Designing a small helical binder for phosphoenolpyruvate guanylyltransferase

The site on this enzyme, from a Chloroflexota bacterium, mixes greasy side chains with charged ones, most of them positive, across helices and loops. A binder has to cover the greasy patches without stranding a charge away from water or a partner. No binding experiments were done; every structure and effect here comes from a computational prediction.

Target: MDPLIAIVPVKPLAESKSRLAGVLAENERVALTRKLLERTLLKLARARGITRVMVISRDEKVLKIARKFGAWSILETHAHLNDALDQARRVCVANGARALLIVPADLPKLRVRDIENIIALGEPAPRVVIAPAARDGGTNALLLNPTHDFIFQFGDNSFSAHMAQVSGSRYQVATYESDNVTFDLDVPEDLLTAKIINHQSEIKNQKSKIKNHSIT

Starting binder: MTLAELMEKLSKEDQKFLKSLYKKYLKAKKKAGKDNEEAAAVQEALYELAMAIYEDSLEDDDDDDD

Structure prediction before any mutation:
């Protein structure tokens, strides 16, 4: 799947973690979000098998951070995540991308090993690797090998939507279930209403059997 | 492990980064009592971020050994 380009879609820093506004000041929410983005970019840069990292956002401060960390930056022309991902894909394909890895910036527990395991599951082509989110059946990572003929359906219940799409296609599907990838921090509603996965022993046992060494 | 115990396991640099969030959490907890949803959300976010940073330091040691 060489070239493989990782795409990191990022909301404006001031819009992230908005449900914490009653307790955290805007500058503190921005600092938290920036820290998460920087951690994600460093892990993607260390992972073997990624040719390039691309950040897409409508926030110029995010794009400046991306360039500081050696990533490509794209100013998104749409406010909707799936449209932004389509824009990013077109740029990546125009620059020779064979495969894509979609990773959000709000996975605080993401490890280099998780990224490399997802990449390994992406062979042989044609392959889609889907990592579920803990909340409401979302998607916290998506690998496309090759990247053509796939419709991005991120949002609530996107794991099932992506799985259903792949079942009707020429792609083979693999899933990557890991405590380190199922947990995201970007949505305060997830913290208040979603299950807290990092402390559930059942999920850790199941995920340690997939590909990773036990973590905890 | 309590949040306070977890914070003590982090590097000084990481503790400094999280320090203002931790102080805000303590104030929110003291002011709001047990049922404040915003204070609870901050506590969970801070705990999970602190835990993720701590676990990263363990993985970096493993990677360096290889």
């Amino acid at each position: 799947m060489d070239p493989l380009i990782a795409i990191v879609p990022v909301k404006p820093l001031a819009e992230s973690k908005s449900r914490l506004a009653g307790v955290l000041a805007e500058n503190e929410r921005v600092a938290l979000t920036r820290k998460l983005l920087e951690r994600t970019l460093l892990k993607l840069a260390r992972a073997r098998g990624i040719t390039r990292v691309m950040v897409i956002s409508r926030d110029e401060k995010v794009l400046k951070i991306a360039r500081k960390f050696g990533a490509w930056s794209i100013l998104e022309t749409h406010a909707h995540l799936n449209d932004a991902l389509d824009q990013a894909r077109r740029v990546c394909v125009a620059n020779g991308a064979r495969a894509l890895l979609i990773v959000p910036a709000d996975l605080p527990k993401l490890r280099v090993r998780d990224i490399e395991n997802i990449i390994a599951l992406g062979e042989p082509a044609p392959r889609v690797v889907i990592a579920p989110a803990a909340r409401d059946g979302g998607t916290n990572a998506l690998l496309l090998n090759p990247t053509h003929d796939f419709i991005f359906q991120f949002g609530d219940n996107s794991f099932s939507a992506h799985m259903a799409q792949v079942s009707g296609s020429r792609y083979q599907v693999a899933t990557y279930e890991s405590d380190n990838v199922t947990f995201d921090l970007d949505v305060p509603e997830d913290l208040l209403t979603a299950k807290i996965i990092n402390h559930q022993s059942e999920i850790k046992n199941q995920k340690s059997k997939i590909k990773n060494h036990s973590i905890t | 492990m309590t949040l306070a115990e977890l914070m003590e396991k982090l590097s000084k640099e990481d503790q400094k980064f999280l320090k203002s969030l931790y102080k805000k959490y303590l104030k929110a907890k003291k002011k709001a009592g047990k049922d404040n949803e915003e204070a609870a959300a901050v506590q969970e976010a801070l705990y999970e971020l602190a835990m993720a940073i701590y676990e990263d330091s363990l993985e970096d040691d493993d990677d360096d050994d290889d």

Each mutant is compared with the template, the best design so far. All changes are in the binder.

1. Problem: A45, in the binder's third helix, grazes the target's L185. What does A45G do? Solution: Predicted affinity decreases, and the mutant has no reliable placement on the target. Glycine removes a small greasy contact and tends to loosen helices; either could be responsible.

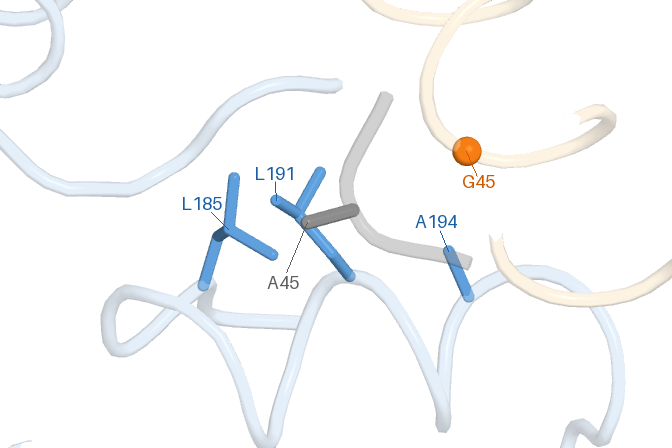
A45G beside target L185, L191 and A194, with the old side chain gray, the new one orange and target residues blue. The close-ups each come from a single predicted structure, whose polar contacts are dashed; the discussion ignores those that don't recur across predictions.

2. Problem: Neighboring E44 has no lasting contact with the target. Does E44N matter? Solution: Predicted affinity hardly moves. Asparagine finds no partner either, although the binder shifts, bringing its L21 against target E28 and its I53 against target R39. This charge seems dispensable here.

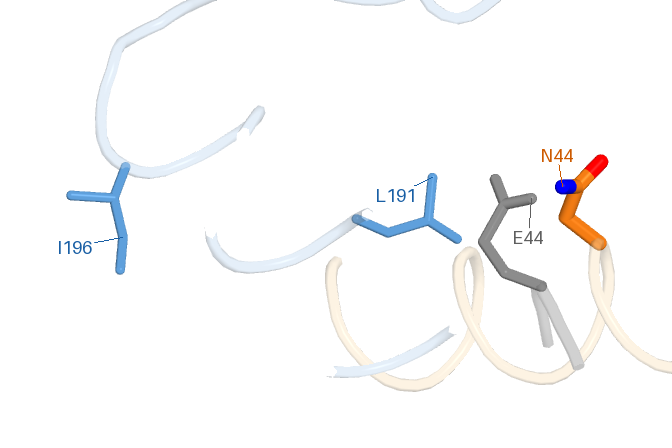
E44N with target L191 and I196.

3. Problem: In helix 3, E38 rests on target V23, E48 lies against target F183, M51 has no regular partner, and D56 forms salt bridges with target R39 and K43. What follows from E38S, E48L, M51R and D56N together? Solution: The modelled interaction gets weaker, and the binding position is uncertain. Neutralizing D56 may cost useful attraction, but no change is isolated.

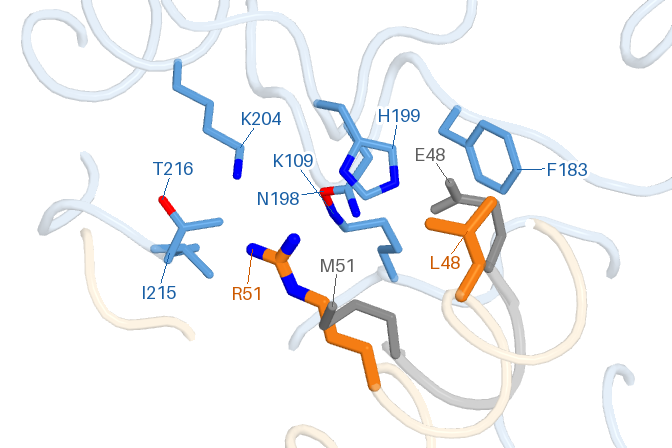
E48L and M51R, with target residues including K109 and F183.

4. Problem: L21 in helix 2 meets target L24, while in helix 3 E37 has no partner and I53 brushes target R39. How does a mutant with L21Y, E37D and I53R fare? Solution: Predicted affinity falls sharply, leaving no trustworthy pose. Tyrosine might crowd a leucine-sized space, or the new arginine might repel R39.

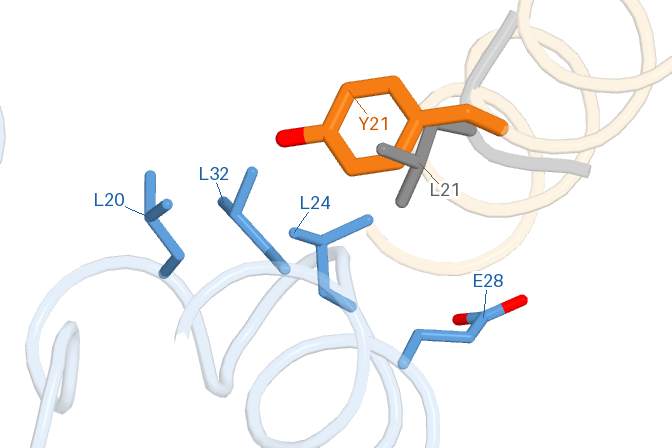
L21Y among target L20, L24, E28 and L32.

5. Problem: Y47 in helix 3 makes no consistent target contact. What is the effect of Y47I? Solution: Predicted affinity decreases, and the mutant cannot be placed with confidence. The contacts do not explain this; perhaps the ring supports the binder's own fold.

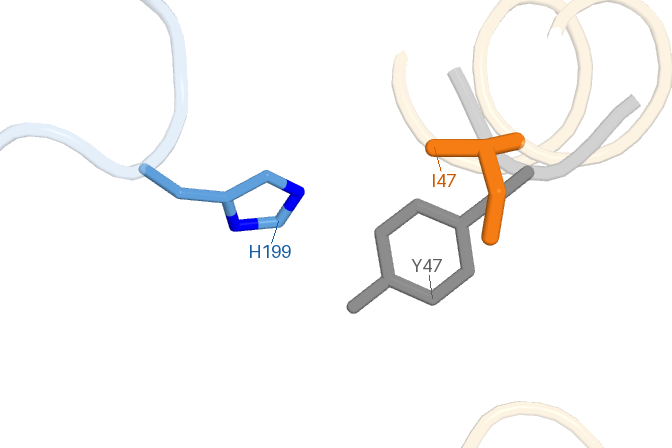
Y47I near target H199.

6. Problem: E38 touches target V23, M51 is unpartnered, and D63, near the binder's end, pairs with target R113. What do E38L, M51N and D63N bring? Solution: The modelled interaction weakens, with no dependable pose. Losing negative charge near a positive surface is one possible cause, and asparagine's poor fit to helices is another.

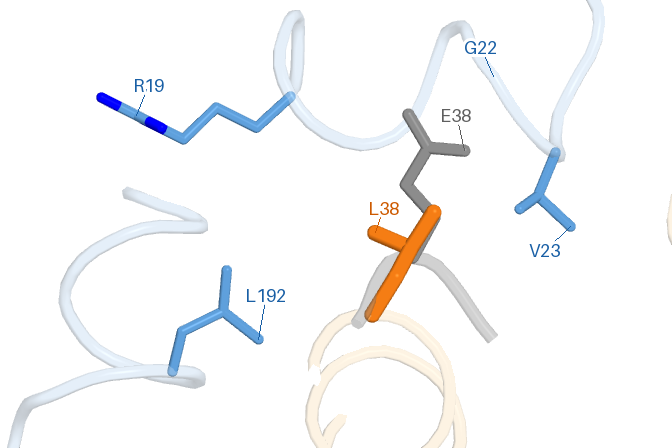
E38L with target R19, G22, V23 and L192.

7. Problem: E48 contacts target F183, A52 sits against the target's loop residues P108 and K109, and E59 skims target R111. What happens with E48H, A52R and E59W? Solution: Predicted affinity falls, and the docking is uncertain. A long, positive arginine beside K109 is a plausible culprit, though the other changes may contribute.

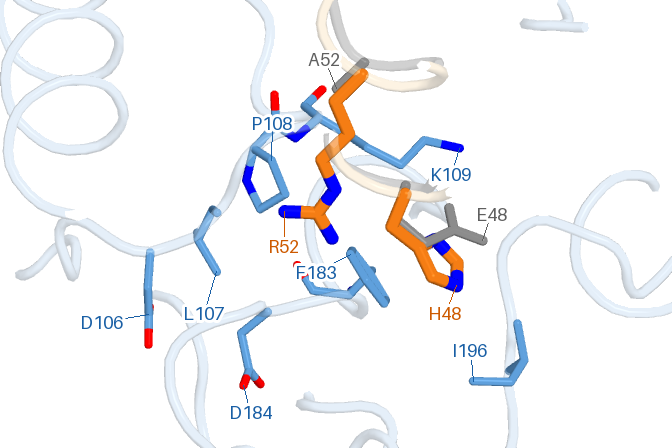
A52R and E48H, with target residues including P108, K109 and F183.

8. Problem: D60, late in helix 3, forms a salt bridge with target R46. Where does D60F lead? Solution: The modelled interaction stays about as strong. In a shifted pose, the ring lies against target K43 and R46, and binder I53 meets target R39. This packing may compensate for the lost charge pair.

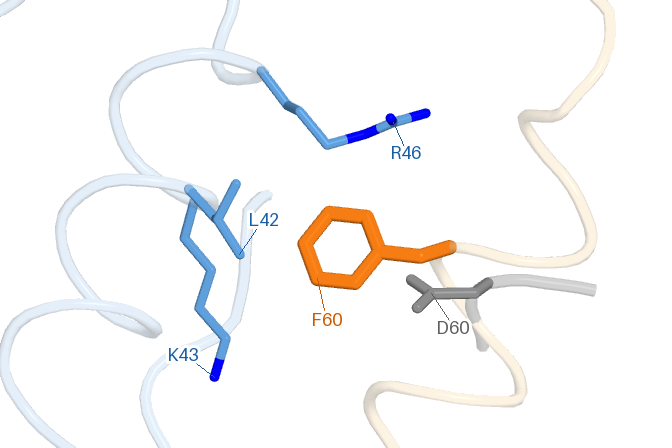
D60F with target L42, K43 and R46.

9. Problem: E37 and Y47 lack steady partners, E38 touches target V23, and E59 only grazes target R111. What comes of E37L, E38V, Y47Q and E59H? Solution: Predicted affinity decreases, and no convincing pose emerges. Replacing Y47 alone is already costly in mutant 5, so losing that ring may matter here too.

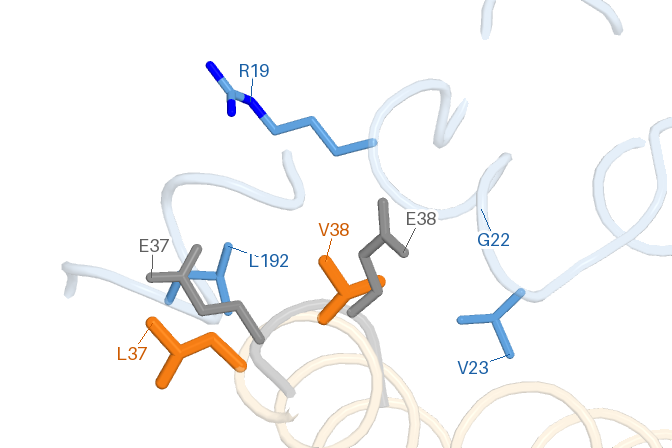
E38V and E37L with target R19, G22, V23 and L192.

10. Problem: Given that light contact between E59 and target R111, what does E59Y do alone? Solution: Predicted affinity is essentially unchanged. The binder moves and the tyrosine finds no lasting partner, suggesting that the original contact contributes little.

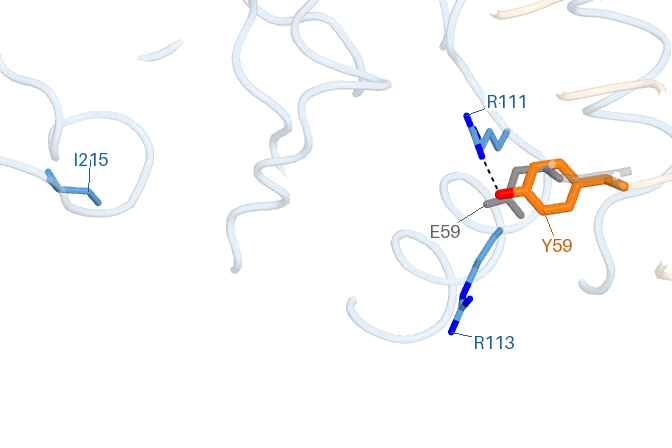
E59Y with target R111, R113 and I215.

11. Problem: M51 has no steady hold on the target. How does M51F compare? Solution: The modelled interaction is much the same. The pose shifts, but the ring also stays out of regular contact, so its greasy surface probably has nothing to cover.

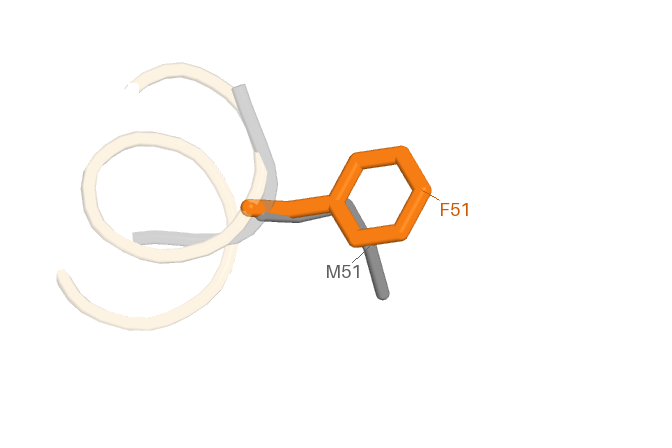
M51F, with no target residue close enough to be drawn.

12. Problem: In helix 3, A39 and E55 are unpartnered, E48 touches target F183, and D56 pairs with target R39 and K43. What results from A39E, E48Q, E55L and D56A? Solution: Predicted affinity falls, and the placement becomes unreliable. As in mutant 3, the charge at 56 is gone, which casts suspicion on that loss without proving it responsible.

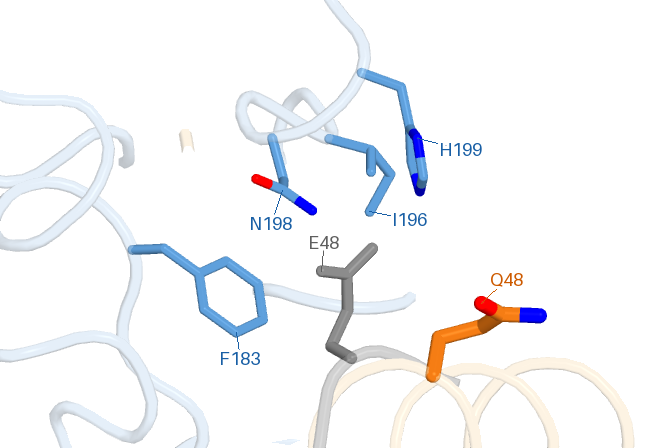
E48Q with target F183, I196, N198 and H199.

13. Problem: K24 in helix 2 forms a salt bridge with target E28. What does K24R do? Solution: Predicted affinity holds roughly level. Arginine keeps the bridge and, as the binder shifts, lies against target V23, L24 and E28. One long, positive side chain apparently serves as well as another.

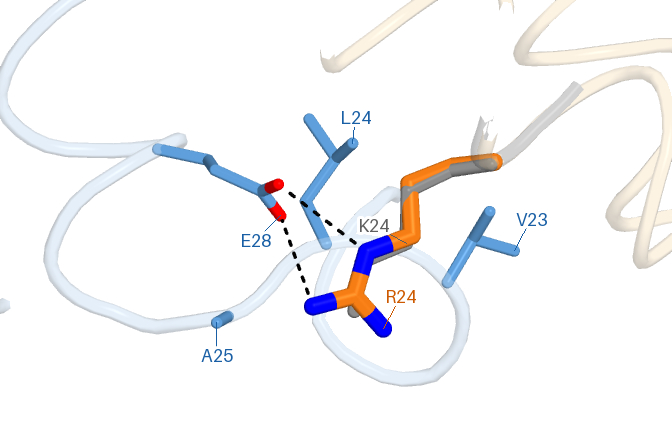
K24R with target V23, L24, A25 and E28.

14. Problem: E38 touches target V23, V42 meets target L20 and V23, and E48 rests on target F183. What about E38P, V42T and E48D? Solution: The modelled interaction gets weaker, with no well-defined pose. Proline can disrupt a helix, threonine puts a hydroxyl against greasy partners, and aspartate shortens the reach to F183. Any of these could contribute.

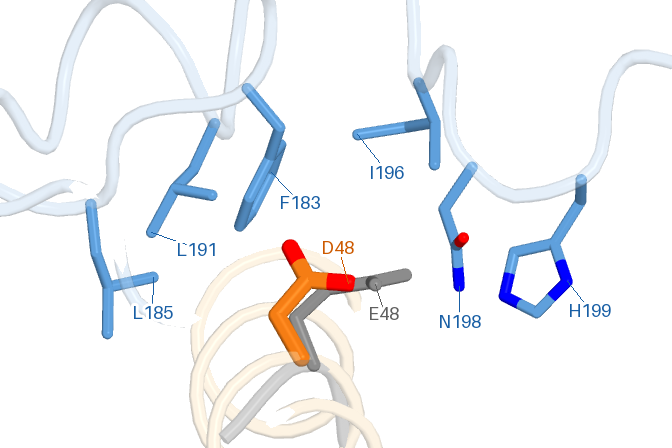
E48D, with target residues including F183, L185 and L191.

15. Problem: Return to K24 and its salt bridge with target E28. What does K24S do? Solution: Predicted affinity rises greatly, and this mutant becomes the template. Serine hydrogen-bonds to E28, while binder L21, A28 and V42 gain contacts with target E28, V23 and L24, respectively. Unlike lysine or arginine, the short side chain probably lets the surfaces close together while still giving E28 a partner.

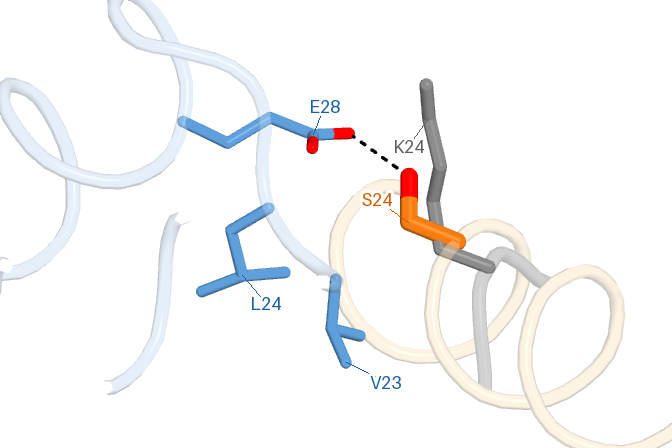
K24S with target V23, L24 and E28.

16. Problem: In this template, E37 is unpartnered, V42 touches target L20, V23 and L24, A45 meets target L185, and E48 contacts target F183 and pairs with target K109. What follows from E37A, V42L, A45I and E48Q? Solution: The modelled interaction gets stronger, and all these changes carry forward. In a shifted pose, I45 reaches target L20, L32, L185 and L191, and L42 keeps V23 and L24. Q48 retains F183 without the salt bridge, A37 stays unpartnered, and binder E38 settles against V23. Better filling of the leucine patch is a reasonable explanation, consistent with glycine's cost at 45, but the credit belongs to the group.

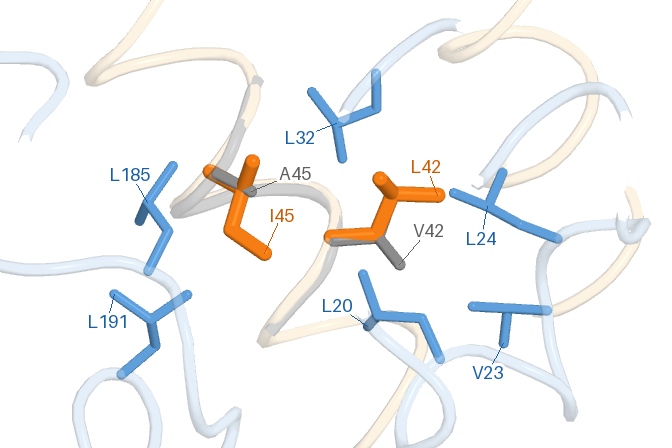
V42L and A45I with target L20, V23, L24, L32, L185 and L191.

17. Problem: The binder's A32, in helix 2, has no regular target contact. What is the effect of A32Y? Solution: Predicted affinity increases, and the tyrosine joins the template. It only brushes target G22, but the binder shifts and its L49 now meets target R39. So slight a direct contact hardly explains the gain, which may come from the repositioning.

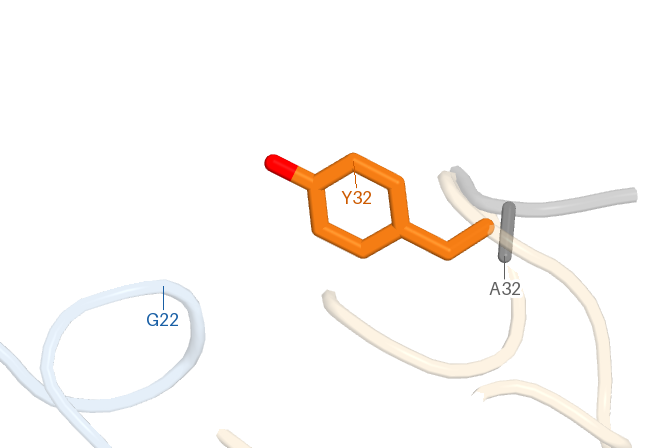
A32Y near target G22.

18. Problem: In helix 3, A41 grazes target L20, Q43 touches target K207, and A52 lightly contacts target R39, P108 and K109. What do A41E, Q43Y and A52G do together? Solution: Predicted affinity rises, making this mutant the template. E41 lies along target R19 and L20 and forms a salt bridge with R19, Y43 has no steady partner, and G52 keeps the light contacts. As the pose shifts, binder Q48 gains P108 and K109, and M51 gains K109, while I45 loses L20. The new bridge may help, and glycine may allow a closer approach to the loop, but neither is tested alone.

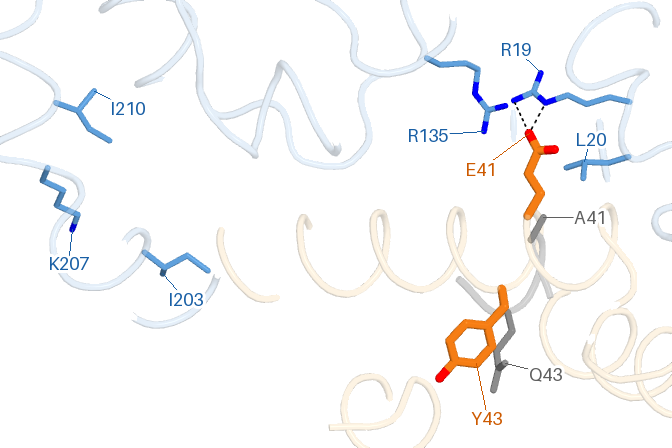
A41E and Q43Y, with target residues including R19, L20 and K207.

The best design overall is mutant 18, carrying K24S, A32Y, E37A, A41E, V42L, Q43Y, A45I, E48Q and A52G. Its predicted affinity is far above the starting binder's, and its interface is modelled with confidence.

Final binder: MTLAELMEKLSKEDQKFLKSLYKSYLKAKKKYGKDNAEAAELYEILYQLAMGIYEDSLEDDDDDDD

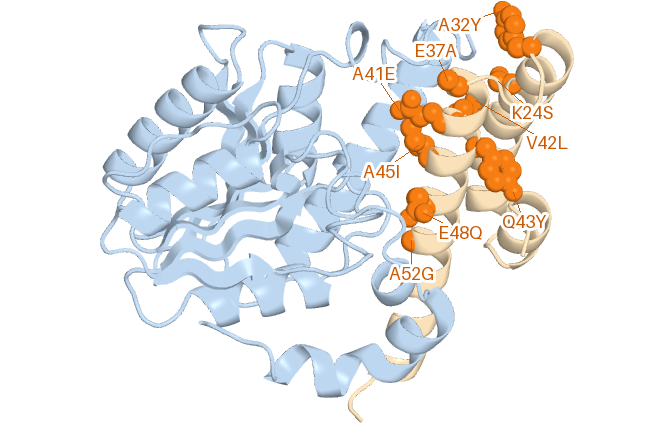
The final complex, with the target pale blue, the binder pale orange and side chains that differ from the start as orange spheres.

What does this target want? The predictions favor a greasy center, with binder F17, L21, A28, L42 and I45 covering target V23, L24, A31 and L32. At binder position 24 they favor a short hydrogen-bonding side chain facing target E28, the largest gain traced to a single change. Tyrosine at 32 also helps on its own, perhaps indirectly.

Around that center, the favored design offers acids to the target's positive residues: D14 to K35, E41 to R19, D56 to R39 and K43, and E59 to R113, although 59 tolerates tyrosine in the starting design. Binder L49 and I53 lie against target R39, E38 hydrogen-bonds to the backbone of target G22, and Q48, with tiny G52 nearby, fits against target P108, K109 and F183.

The predictions argue against long, positive side chains at 24, glycine at 45 and isoleucine in place of Y47. More tentatively, since these changes come only in groups, they discourage replacing E38, neutralizing D56, and putting arginine at 52 or 53, where it would face the target's own positive charges.